Side-chain swaps in a minibinder against a PIN domain-containing protein

The target was a PIN domain-containing protein from the Terrabacteria group, with the sequence: MIKVIILDSTPVGLITNPKASILAKDCQKWFNTLFERGYEVILSEIVDYEIRRELLRANKISGIKKLNQLKSELIYLPITTEVMLKAADLWAKARQKGKPTADNKALDGDVILAAQALLLKDNKYEVIIATSNTKHLSIFVDAREWQDI

The starting design was a helical minibinder of 82 residues: MEELLKEVREFLKKKKYDKKISKRIIRMAEIYHANGFSEEELKKHIEIEKKEYLKLYKEGKGSNREFYRALSEALFEEVKRR

Predicted starting complex, target first:
């Protein structure tokens, strides 16, 4: 069984943080263990977008360089039409159950990331989304705090 | 997609790229396919990113540098040289 970690925005932010806080250093050490443990590690386009737009807004050139470096080291996974169709279905189902994952007018990154994970799971990948907050993603997928992986 | 992956595997073996690099390229293609990429869409994506991949090759180190060289040759220049 091929094992996959998809990184949510918080671990990506910690991995690419130019200031080496204790938490960021711990996350970087954790991240470095994943390859020897046999995981394929994915950077999703929606996560890249979420981190990149804030770095651009704040003119964080060093952060952009670190994000570009990370993108080059991981499997970068773009959004497809199939992903967006699946994400729309997840969005609607969550609301039918009274469990919205974002404001009605917001771009819902959680359902897009969950759609990518579910499509991989449907193709016999063992998929975990590494996050700092499992509340929304766990509705759909195996989402764990990155510290617990 | 299976035919492309077979051709890519054979090419990378013939060129004697490190097994780890070959595995990474094949896995990328398989993951893309599982997420809805056709063979043609994968090739288009790589073509759009070509300039950045060449930069990563020139500026990269070790296995990452060799990955982008191998990726370009397998999916771009060598597979298409007929």

The site centred on a hydrophobic patch formed by target I42, I75, Y76, L77, P78, L120 and Y125, bordered by polar residues such as E40, K71, S72 and E73. The binder's second helix laid I31, Y32 and N35 across this surface, while its R27 formed a salt bridge with target E40. All structures and binding outcomes described here were computed rather than measured.

The first candidate carried A29L/H45Q/E49L, and predicted binding moved upward. In the binder's third helix, H45 and E49 had only grazed the target, whereas Q45 rested on target P78 and L49 on target Y76. Binder E52 also gained a salt bridge with target K71, although hydrogen bonds to target S72 were lost. Position 29 made no lasting contact in either form. Better cover of the two target rings plausibly helped, but no swap was isolated. This candidate became the parent, the best design so far and the basis for further swaps.

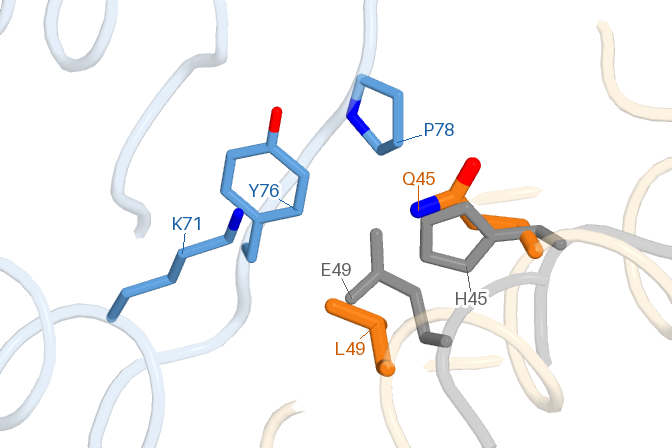
H45Q/E49L beside target K71, Y76 and P78, with old side chains in gray, new ones in orange and target residues in blue. Only one of the repeated predictions is pictured each time, with dashes for its possible hydrogen bonds; the discussion ignores those that don't recur across predictions.

Modelled binding after F37E deteriorated sharply. F37, in the loop after the binder's second helix, had lain against target P78 and T80. Glutamate scarcely reached either, and the pose shifted. A charged group was probably a poor substitute for an aromatic face against proline, and new hydrogen bonds elsewhere did not compensate. The swap was discarded.

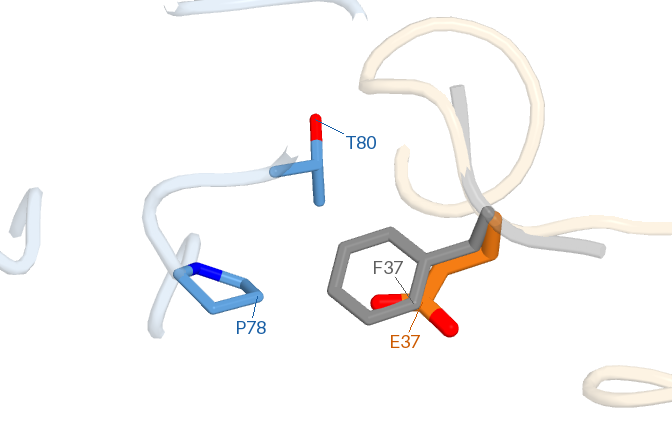
F37E beside target P78 and T80.

Introducing R9E was predicted to leave binding essentially intact. Neither side chain at this position in the binder's first helix engaged the target consistently, which may explain why reversing the charge mattered little. The parent kept R9.

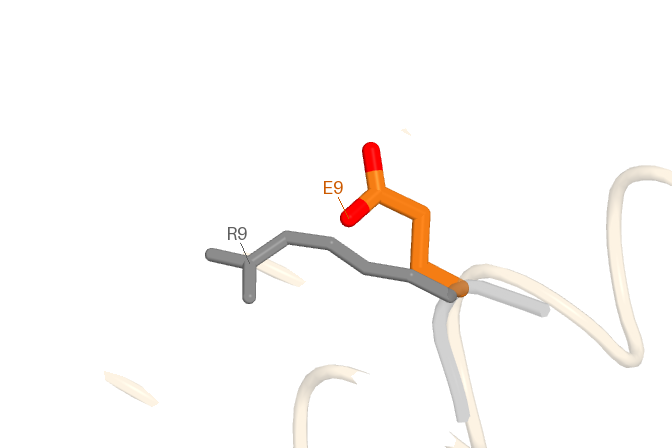
R9E, with no target residue near enough to draw.

With N35Q, the computed change in binding was upward. Like asparagine, glutamine at this second-helix position lay against target L77 and Q116 and hydrogen-bonded to the latter's backbone, while its own backbone bonded to target T80. It gave up contact with target V83 and L119, and binder R24 settled against target E40. These contacts did not clearly explain the gain. Q35 passed into the parent.

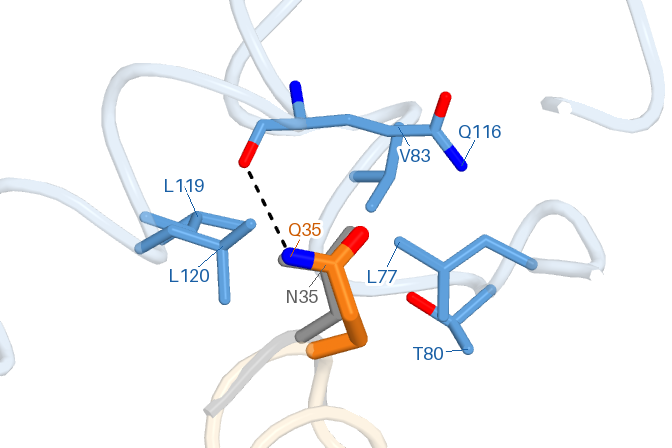
N35Q among target L77, T80, V83, Q116, L119 and L120.

Predicted binding after E30A remained comparable. E30, on the binder's second helix, had only brushed target I2 and Y125, and alanine still brushed the latter, so shortening the side chain apparently removed little of use. The swap was not kept.

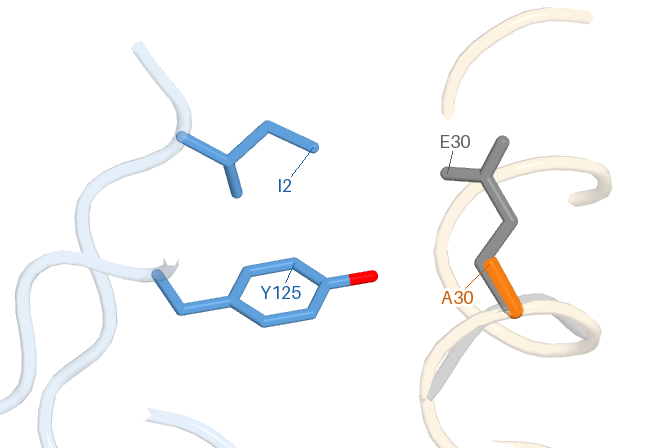
E30A near target I2 and Y125.

Introducing L56H lowered the expected binding. Leucine on the binder's third helix had contacted target N68 and Q69, whereas histidine held only N68. Binder R24 also lost its salt bridge with target E40. The flat, more polar ring may have fitted the target helix less well, and the parent retained leucine.

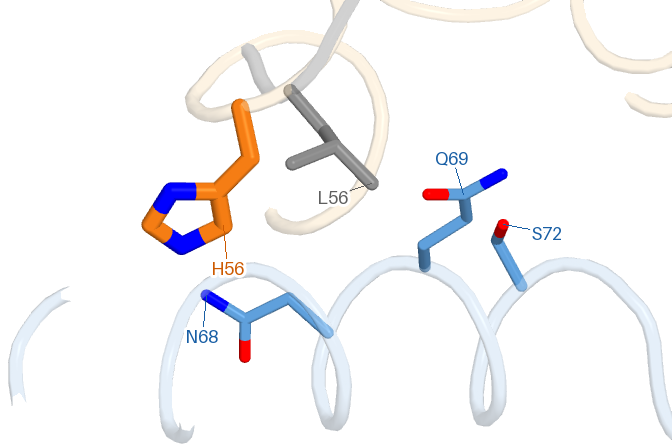
L56H beside target N68, Q69 and S72.

For R24Y/I31Y/A34T, the predicted direction of binding was steeply downward. All three swaps lay on the binder's second helix. R24 had paired with target E40 and hydrogen-bonded to the backbone of target E73, but Y24 made only glancing contact. Y31 exchanged target L77 for V4 and I75 and hydrogen-bonded to target E40, while T34 added contact with target L120. The lost charge pair or a bulky phenol in the hydrophobic patch could have been responsible, but the effects were inseparable. None of the swaps was retained.

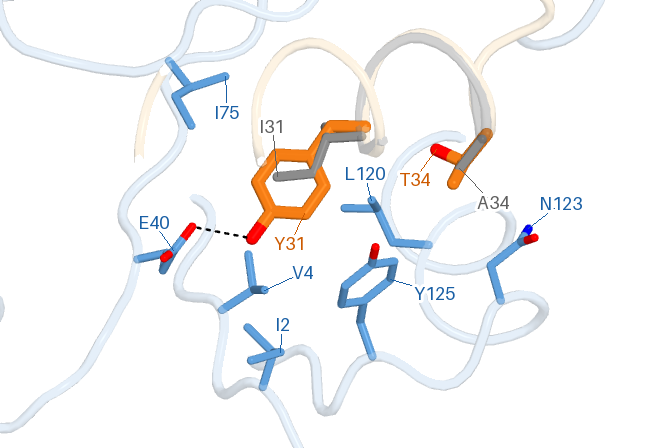
I31Y/A34T among target I2, V4, E40, I75, L120, N123 and Y125.

Computed binding after M28I/E30F/I31V deteriorated greatly. In the parent's second helix, M28 had rested on target I75, E30 had been peripheral, and I31 had nestled among target I42, L77, L120 and Y125. The candidate could not be placed reliably on the target, so its contacts were unknown. A shorter side chain at 31 or altered branching at 28 might have spoiled the fit. The parent stood.

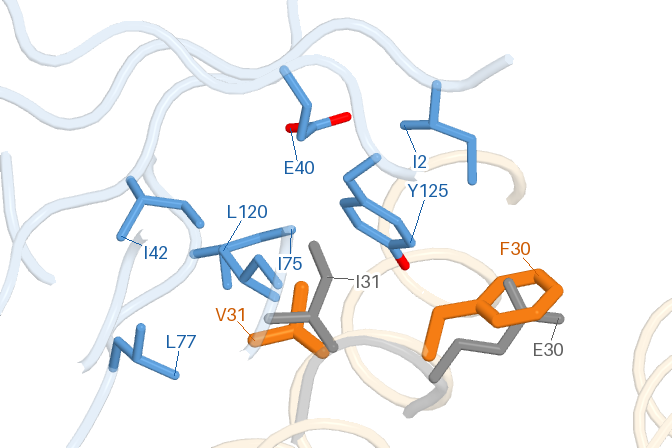
E30F/I31V with target I2, E40, I42, I75, L77, L120 and Y125.

Introducing R27K left modelled binding about the same. Lysine on the binder's second helix preserved the contact with target I2 and the salt bridge with target E40, though it no longer lay against that glutamate. Either positive side chain seemed adequate, and R27 stayed.

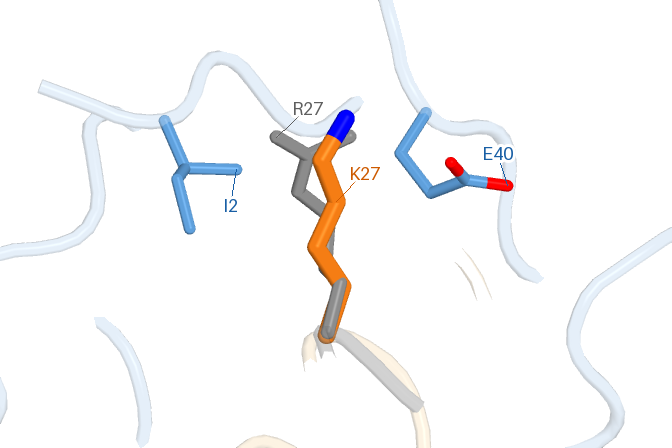
R27K beside target I2 and E40.

E52K sent predicted binding far downward. The third-helix glutamate had formed a salt bridge with target K71. Lysine instead hydrogen-bonded to the backbone of target K71 and L74 and leaned on target S72, while binder L49 lost its hold on target Y76. Replacing an attractive pair with like charges was the likely cost, and the swap was dropped.

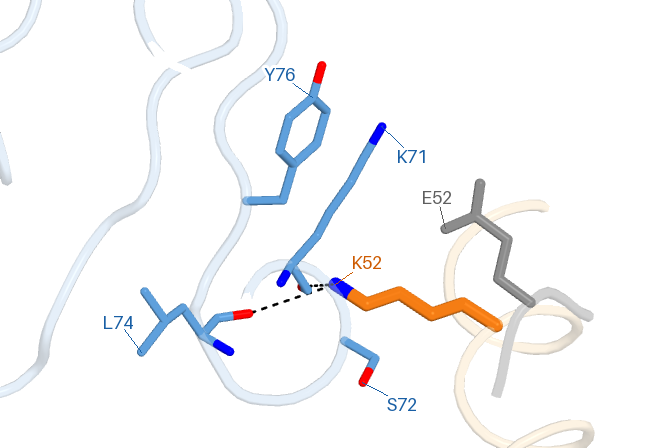
E52K near target K71, S72, L74 and Y76, with the old binder laid onto the new pose.

Expected binding after M28Q deteriorated markedly. Glutamine on the binder's second helix still touched target I75, as methionine had, but binder R24 lost its salt bridge with target E40 and binder I31 parted from target L77. An amide pressed against a hydrocarbon side chain probably shed water without finding a hydrogen-bond partner. M28 remained in the parent.

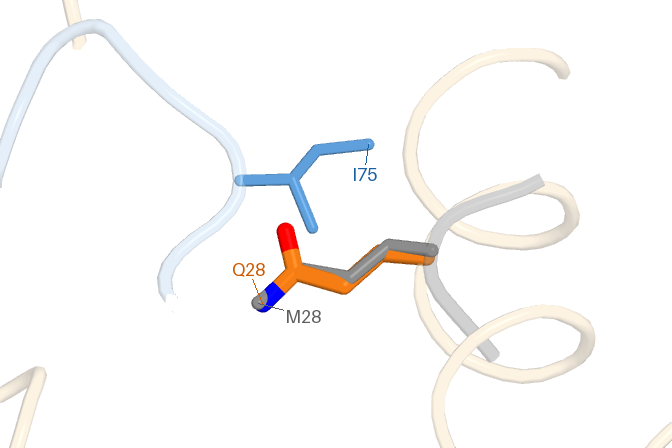
M28Q beside target I75.

Introducing A34L was predicted to raise binding. Alanine on the binder's second helix had touched target N123, whereas leucine reached target L120 and Y125, both already contacted by binder I31. The larger aliphatic group probably extended this hydrophobic cluster. The gain came despite binder R9 now lying near the similarly charged target K124, and L34 joined the parent.

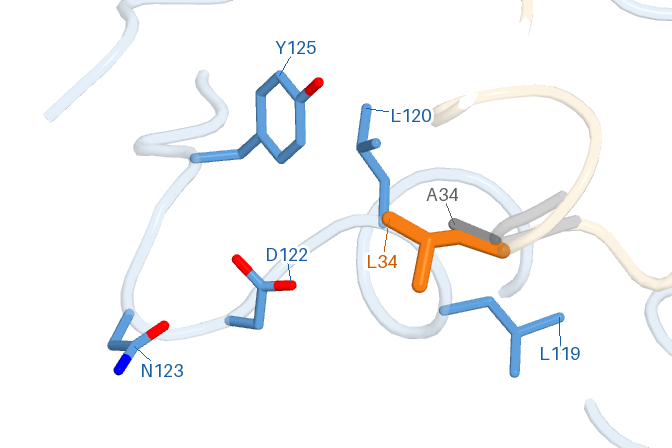
A34L among target L119, L120, D122, N123 and Y125.

For R9M, computed binding showed no clear movement. Methionine in the binder's first helix removed the positive charge near target K124 and made no persistent contact of its own. Any repulsion there therefore seemed minor, and the parent was unchanged.

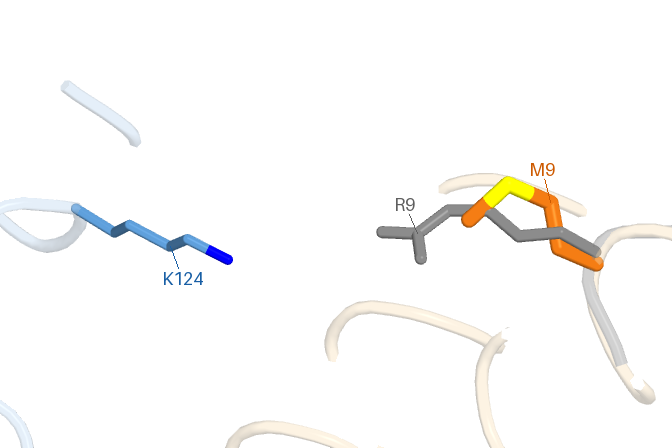
R9M near target K124.

Modelled binding after H33K/Y53E/E78I remained comparable. Binder positions 33 and 78 had no stable target contact before or after. On the third helix, E53 hydrogen-bonded to target S72, which tyrosine had only skimmed, but the bonds from binder S63 to target E73 and from binder Y68 to the backbone of target S72 disappeared. Gains and losses may have balanced. The swaps were not carried forward.

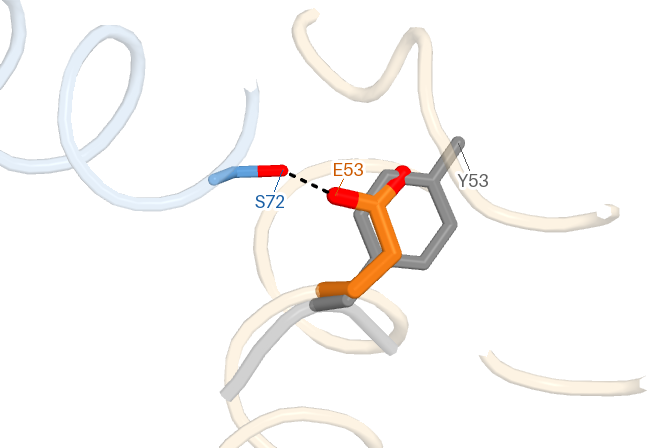
Y53E beside target S72.

Introducing S63I lowered predicted binding. Serine, in the loop before the binder's fourth helix, had hydrogen-bonded to target E73, while isoleucine found no steady partner. The preceding candidate had lost that bond without a net penalty, so a branched, nonpolar residue may also have suited the loop poorly. S63 was retained.

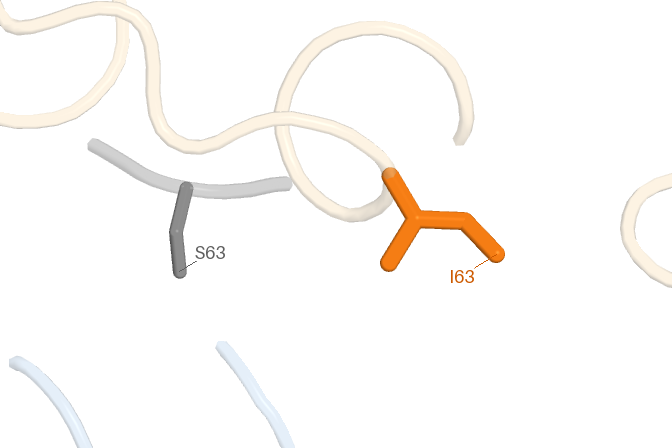
S63I, with the old binder laid onto the new pose and no target residue near enough to draw.

With H33K/I46L/K50G, expected binding moved sharply downward. None of these binder positions engaged the target steadily in either form, yet binder L49 lost target Y76 and binder E52 lost its salt bridge with target K71. Glycine tends to destabilize helices, so K50G may have loosened the third helix, although its effect was not isolated. The candidate was set aside.

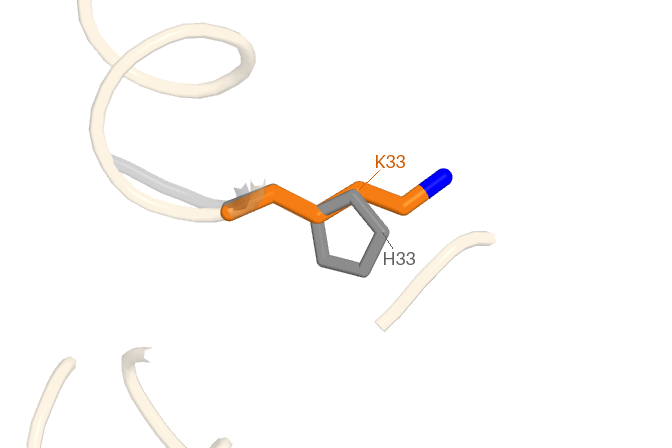
H33K, with no target residue close enough to be shown.

The best design overall thus carried A29L/A34L/N35Q/H45Q/E49L. It was predicted to bind far better than the starting design, through a confidently modelled interface, and its sequence was: MEELLKEVREFLKKKKYDKKISKRIIRMLEIYHLQGFSEEELKKQIEILKKEYLKLYKEGKGSNREFYRALSEALFEEVKRR

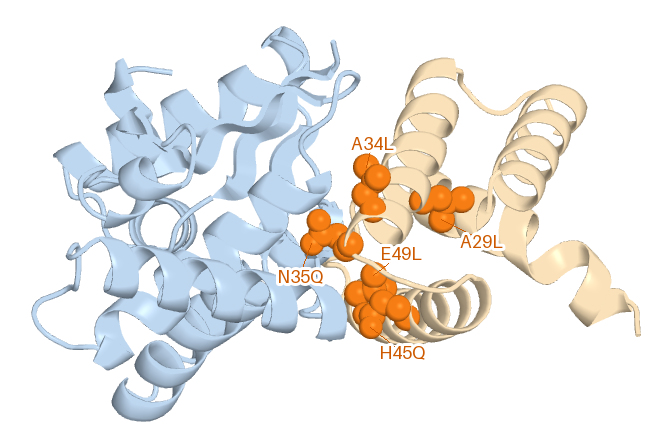
The final complex, with the target in pale blue, the binder in pale orange and the side chains changed from the start as orange spheres.

Taken together, the predictions favored a largely nonpolar face on the binder's second helix: methionine at 28 against target I75, isoleucine at 31 in the central patch, and leucine at 34 against target L120 and Y125. Glutamine was preferred to asparagine at 35, and phenylalanine suited position 37 against target P78. Binder Y32, never varied, lay along target Y76, L77 and P78, joined by binder Q45 and L49, which were favored only as part of a combined swap.

At the rim, the predictions favored complementary polar groups: positive side chains at binder 24 and 27 facing target E40, with arginine or lysine serving at 27, glutamate at 52 facing target K71, and serine at 63 near target E73. They tolerated the single swaps tried at binder 9 and 30. They disfavored glutamine at 28, glutamate at 37, lysine at 52, histidine at 56 and isoleucine at 63, as well as the combinations that replaced binder I31 or placed glycine in the third helix.